# Tuning a minibinder against a bacterial DUF1697 protein

The starting design is a 63-residue minibinder that lays its first helix across the target, a bacterial DUF1697 domain-containing protein.

Starting design: SKEEKLKIKESKFDGMMQDFYDELHYRGINFGDEKYKGLKEIIEKLVADMRKAYLFKAKQNLN

Target: MFLFVSLLRGINVSGQKKIPMKELKALYEELSLSEVRTYVQSGNVIFETRETNRDTLIEGIQQKISEKYGFQVSVILRTLEEMQEVIVRKPFPGSEASPSWYVTFLAKQPDPARIEALQQLDLRPEWFQLLDREVYLSCPKGYGNTKLSNAFFETKLKVTATTRNWRTINELVRLMQE

Here is the predicted structure of the unmutated complex.
């Protein structure tokens, strides 16, 4: 059995793409995914499966949502080990968590030329650092005042992106270890 | 492009609301709980109205 978290992009926000968490759990169970647990309405779903092909999992979940609700939702998958590595590699200064910290998860590694172009931007006092398929964000004036949205990274990097705050990421790892 | 800039503003607003809902959950206001159904409906309607106003102003500023 393999342990994953799936991060849904842009559900249950601002009156758009509404999926009740109880129905989302049942949808994953209909796909024969086991030990399904949801966390917060932004669409973090922990599950176990014998399926090793991530594209099969992603496509199956996305197709099932489209069939049931009539809209498209992008899904990004990570293992427990990958999520633990996100925490370990954090480039944030200091030892204490901050409400200013976020991680934007990317569906795949972006084109290096696009990464270099992005790094030429001056966004102070905000900053970001891309490591593999994650972009770490510091938004000291709050996420509501940032340019560093999902669509910003999707436009610049041409890959699907979804963002979670640092507290949610730590809670997901804690839940996955239970 | 103007379309891309508008999508970025949509994404900014939606990200702010996602963060707001996550904070409510952390503070014990779990919208999966039936006792918060009335509050959930009020907040979702307010957020939808605010989104319309925000995007209307964003479109005007891009013209």
């Amino acid at each position: 059995m393999f342990l994953f978290v799936s991060l849904l992009r842009g559900i249950n926000v601002s009156g758009q793409k509404k999926i009740p968490m109880k129905e989302l759990k049942a949808l994953y169970e209909e796909l024969s995914l086991s030990e399904v647990r949801t966390y917060v309405q932004s669409g973090n779903v922990i599950f176990e499966t014998r399926e090793t092909n991530r594209d099969t999992l992603i496509e199956g979940i996305q197709q099932k949502i489209s069939e049931k609700y009539g809209f498209q939702v992008s899904v990004i998958l990570r293992t427990l080990e990958e999520m633990q590595e996100v925490i370990v590699r954090k480039p944030f200064p200091g030892s204490e968590a901050s409400p200013s910290w976020y991680v934007t998860f990317l569906a795949k590694q972006p084109d290096p030329a696009r990464i270099e172009a992005l790094q030429q931007l001056d966004l102070r006092p905000e900053w970001f650092q891309l490591l593999d398929r994650e972009v770490y964000l510091s938004c000291p004036k709050g996420y509501g005042n940032t340019k560093l949205s999902n669509a910003f990274f999707e436009t610049k990097l041409k890959v699907t992106a979804t963002t979670r705050n640092w507290r949610t990421i730590n809670e997901l790892v804690r839940l996955m270890q239970e | 492009s103007k379309e891309e800039k508008l999508k970025i503003k949509e994404s900014k607003f939606d990200g702010m609301m996602q963060d707001f809902y996550d904070e409510l959950h952390y503070r014990g206001i779990n919208f999966g709980d039936e006792k918060y159904k009335g509050l959930k409906e009020i907040i979702e309607k307010l957020v939808a109205d605010m989104r319309k106003a925000y995007l209307f102003k964003a479109k005007q500023n891009l013209n």

The helix begins against target A151, F152 and T155, passes the loop at target G144, and ends near target Y39, V40 and R167. A second helix meets target S14, Q16 and K18. All structures and outcomes here are computational predictions, not assay results. Each step applies one or more swaps to the incumbent, the best design so far.

## Step 1

Q: Is the F13L variant predicted to lose affinity?

A: Yes, predicted affinity falls. In the first helix, F13 rests against target S14, whereas leucine makes no lasting contact. The smaller side chain probably cannot reach.

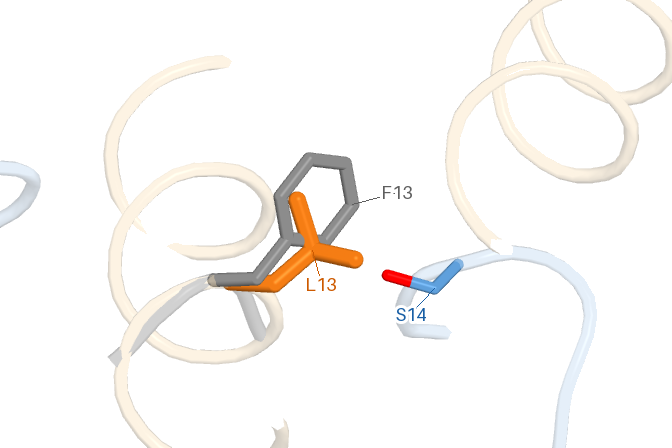
F13L beside target S14, with the old side chain gray, the new one orange and target residues blue. Throughout, dashed lines are the polar contacts of just the one model drawn; the discussion ignores those that don't recur across predictions.

## Step 2

Q: Do I8L, D22E and E44D together strengthen predicted binding?

A: No, it roughly matches the incumbent, which stays. Leucine keeps I8's contacts with target A151 and F152. The longer E22 adds hydrogen bonds to target S42, N165 and T168, while the shorter D44 loses the second helix's salt bridge to target K18. Gains and losses may cancel.

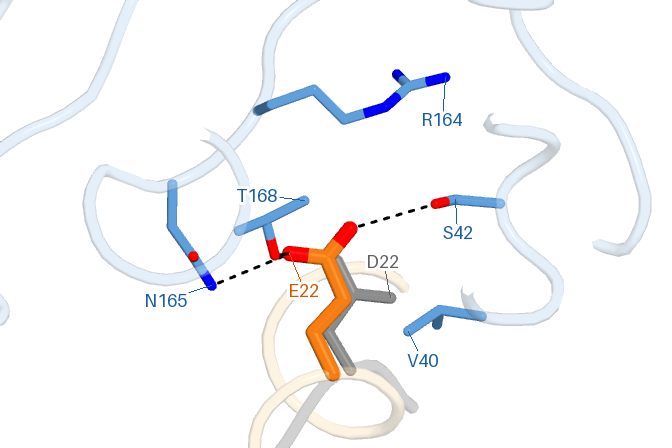
D22E among target V40, S42, R164, N165 and T168.

## Step 3

Q: Is D22L a good or bad idea for predicted binding?

A: A very bad idea: predicted binding drops sharply, and the binder cannot be placed reliably. Although D22 touches target V40, the surroundings are largely polar and probably suit a carboxylate better than leucine.

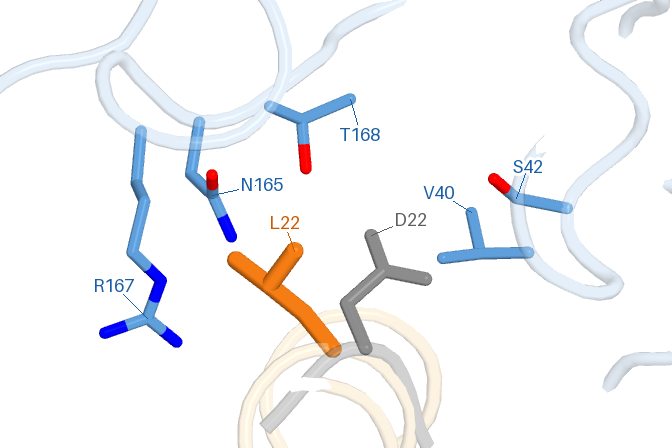
D22L laid onto the incumbent's pose, near target V40, S42, N165 and T168.

## Step 4

Q: Is the M16L variant likely to gain or lose affinity?

A: Likely neither, so the incumbent stays. Leucine lies against target G144 as methionine does, suggesting that either hydrophobic side chain can cover this stretch of backbone.

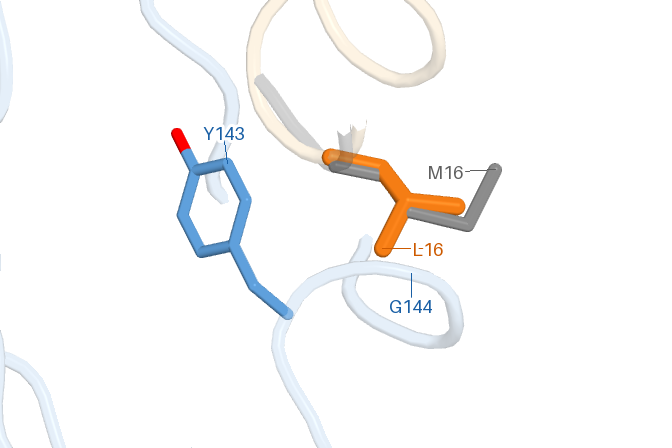
M16L beside target Y143 and G144.

## Step 5

Q: For predicted binding, is D22E alone an improvement or a regression?

A: Neither; it performs on par and is not kept. Glutamate retains the contact with target V40, hydrogen-bonds to target S42, N165 and T168, and forms a salt bridge with target R164. Elsewhere, binder E44 loses its bridge to target K18. A richer polar network need not improve the prediction.

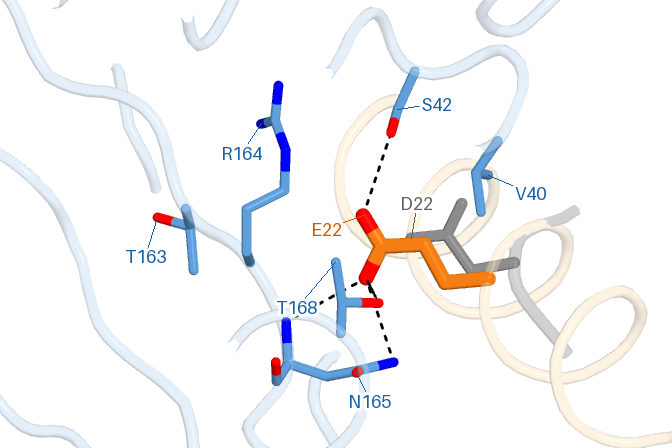
D22E among target V40, S42, R164, N165 and T168.

## Step 6

Q: Does the D22W variant lose predicted affinity?

A: Yes, heavily, and no dependable bound arrangement emerges. Tryptophan may crowd the space beside target V40. Since leucine also fares poorly and glutamate is tolerated, losing the acid is a plausible shared cause.

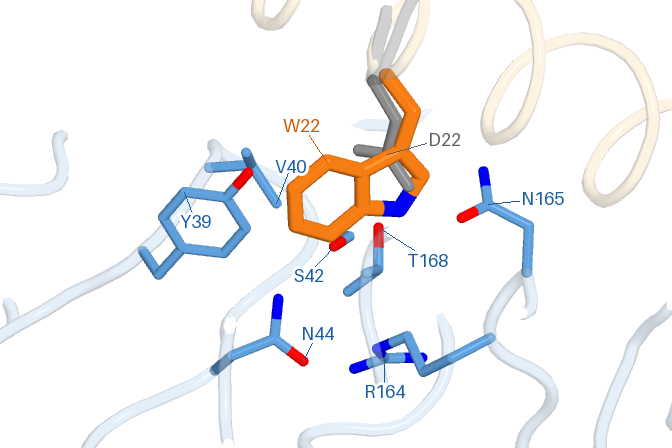
D22W laid onto the incumbent's pose, near target V40, S42, R164 and N165.

## Step 7

Q: Does Q18N bring stronger predicted binding?

A: No, it weakens greatly, leaving the binder's placement uncertain. Midway along the first helix, Q18 touches target S42 and hydrogen-bonds to the backbone of target T163. Asparagine offers the same amide on a shorter side chain, so reach probably matters.

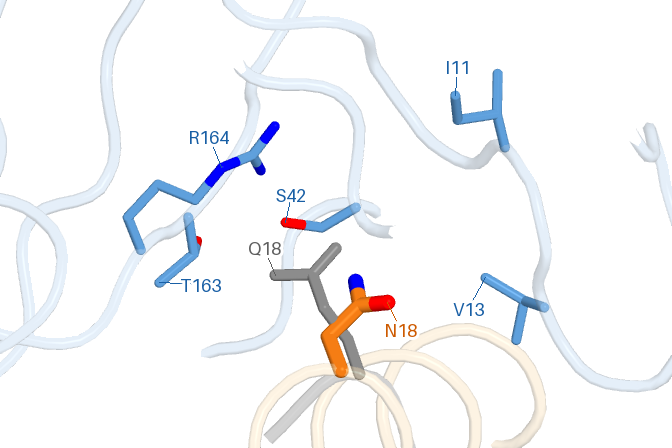
Q18N near target V13, S42 and T163.

## Step 8

Q: Are E4D, E23Y and Y26F together a good or bad idea for predicted binding?

A: A bad idea; predicted binding drops. D4 only grazes target T155, which E4 rests against. Y23 gives up E23's salt bridge to target R167, while F26 keeps the ring contact with that arginine. No single swap can be blamed.

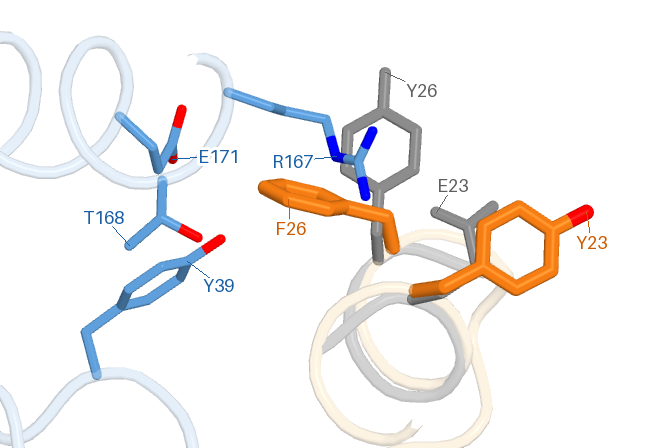
Y26F and E23Y near target Y39, R167, T168 and E171.

## Step 9

Q: Should the K12F variant be expected to gain or lose affinity?

A: Expect a large loss, with no trustworthy docking. Binder K12 lies along target G144 and N145 and hydrogen-bonds to the G144 backbone. A rigid, bulky ring may fit poorly against this loop.

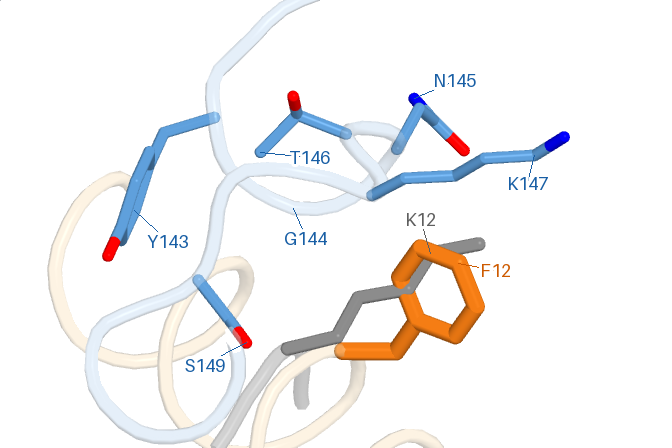
K12F beside target Y143, G144, N145 and S149.

## Step 10

Q: Is Y36F a predicted improvement or regression in binding?

A: Neither, and the incumbent stays. Both rings sit in a binder loop without sustained target contact, so removing the hydroxyl apparently costs little.

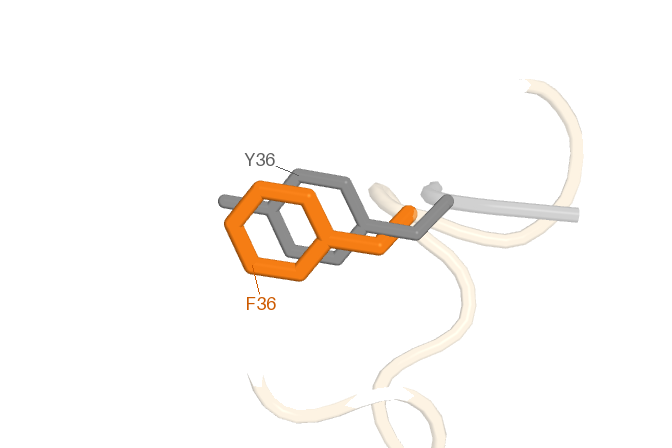
Y36F, with no target residue close enough to be drawn.

## Step 11

Q: Is the H25F variant predicted to lose affinity?

A: No, it gains predicted affinity and becomes the incumbent. Late in the first helix, both rings lie against target Y39 and V40, but the less polar phenylalanine probably suits this hydrophobic patch better. Binder Y26 also gains a hydrogen bond to target T168 and binder Q18 meets target V13, while binder E23 loses its bridge to target R167.

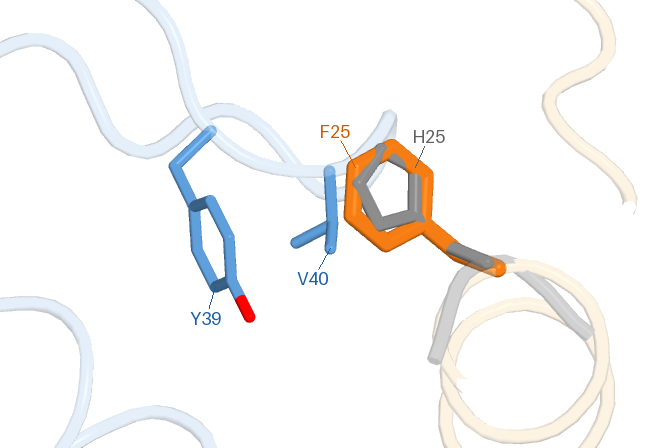
H25F against target Y39 and V40.

## Step 12

Q: Does F13T give stronger predicted binding than the incumbent?

A: No, it weakens. F13 now only brushes target S14, and threonine has no persistent contact. So small a difference hardly explains the result; with leucine also worse, the ring may support the binder's own fold.

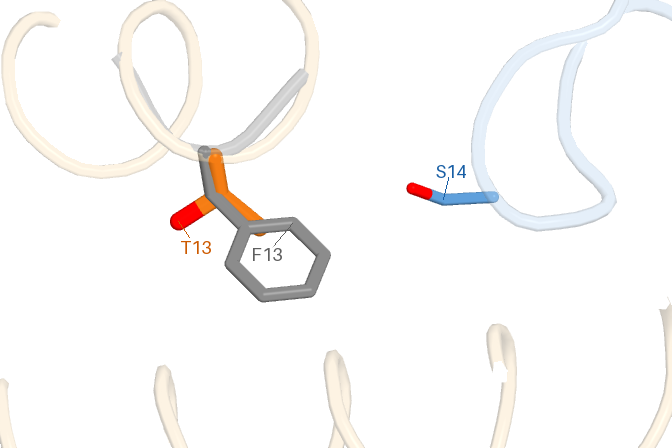
F13T beside target S14.

## Step 13

Q: Y21Q: good idea or bad idea for predicted binding?

A: Neither, really; it holds steady, and the swap is dropped. Glutamine trades the ring's contact with target Q41 for a hydrogen bond to the backbone of target N12. Other contacts appear, including a salt bridge from binder E4 to target K158, without net benefit.

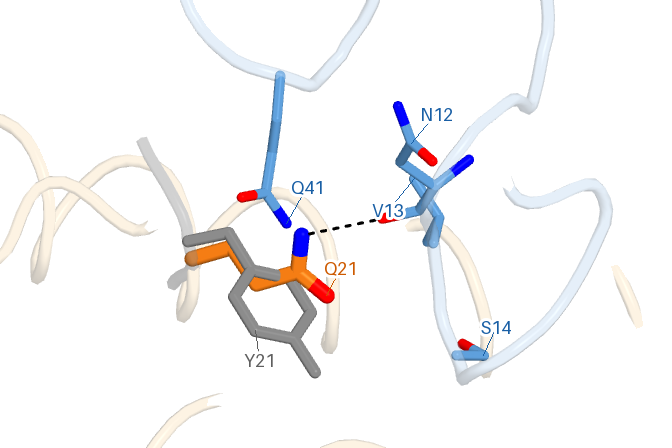
Y21Q near target N12, V13, S14 and Q41.

## Step 14

Q: Are I8L, K9F and M16L together likely to raise or lower affinity?

A: Likely to lower it greatly, and no convincing complex is modelled. Binder I8 and M16 touch target A151/F152 and G144 respectively, while binder K9 has no regular partner. Both leucine swaps appear earlier in neutral variants, which casts suspicion on K9F, but it is never tested alone and the contacts offer no explanation.

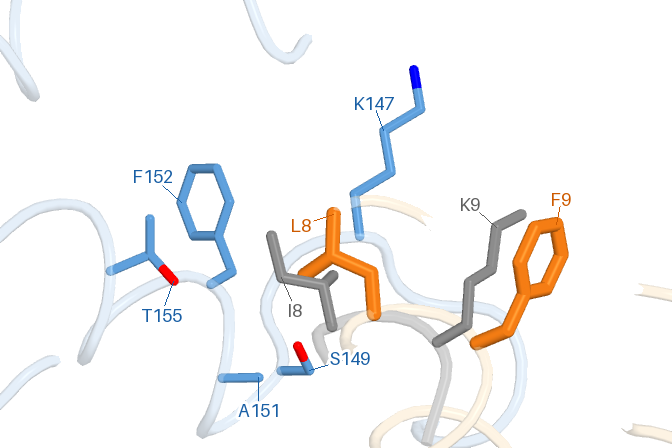
I8L and K9F near target K147, A151, F152 and T155.

## Step 15

Q: In predicted binding, is D14E an improvement or a regression?

A: An improvement, and it joins H25F in the incumbent. Binder D14 touches target V13 and hydrogen-bonds to target S14. Glutamate instead forms a salt bridge with target R9, probably because its extra carbon brings the charge within range. Binder E4 also pairs with target K158, and binder D19 hydrogen-bonds to the backbone of target Y143.

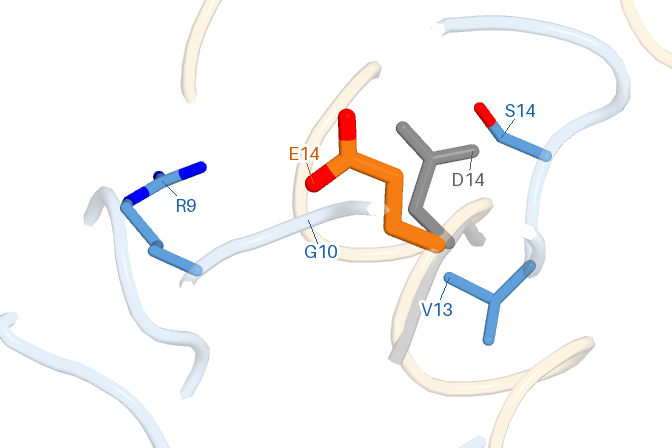
D14E near target R9, G10, V13 and S14.

## Step 16

Q: Does the variant with K12I, G32D and E34D lose predicted affinity?

A: No, it gains, and all three swaps are kept. I12 settles against target G144, whereas the incumbent's lysine touches target N145. In the binder's loop, G32 has no lasting contact, but D32 nestles against target M21 and K22 and hydrogen-bonds to their backbone. Position 34 stays clear of the target. The new loop contact is a plausible contributor, but no swap is isolated.

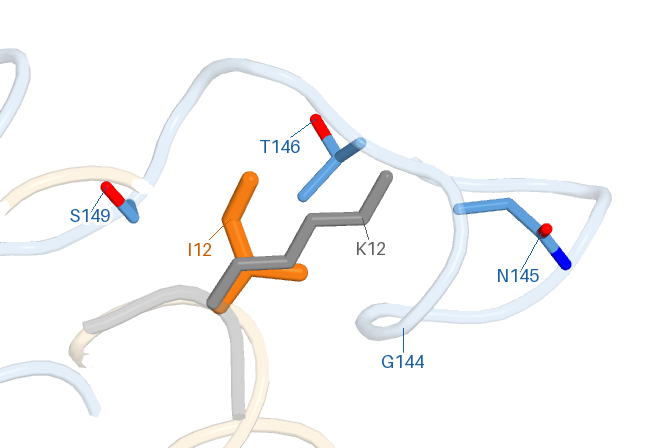
K12I beside target G144, N145, T146 and S149.

## What this target wants

The best design carries K12I, D14E, H25F, G32D and E34D, and is predicted to bind far better than the start.

Final design: SKEEKLKIKESIFEGMMQDFYDELFYRGINFDDDKYKGLKEIIEKLVADMRKAYLFKAKQNLN

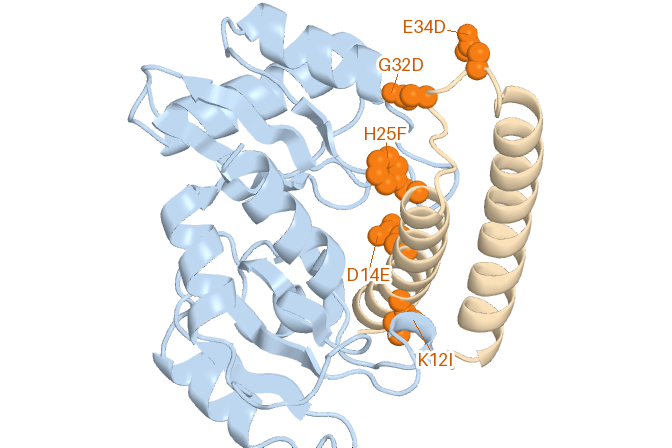
The final complex, with the target pale blue, the binder pale orange and side chains that differ from the start as orange spheres.

The first helix carries most of the modelled interface. The predictions favor glutamate at binder position 14 to reach target R9, glutamine at 18 to reach the target T163 backbone, either acid at 22 near target N165, and phenylalanine at 25 over target Y39 and V40. They also favor keeping F13, despite its slight contact.

Binder positions 8 and 16 appear to accept similar hydrophobic side chains, and 21 accepts tyrosine or glutamine. Isoleucine at 12 and aspartate at 32 and 34 are supported only as a group. Binder S11, D19 and Y26 make hydrogen bonds in the final model, and binder E44, V47 and R51 add contacts from the second helix, but none is tested alone.

The predictions argue most strongly against leucine or tryptophan at binder position 22, a shortened amide at 18, and phenylalanine at 12 or, less certainly, at 9.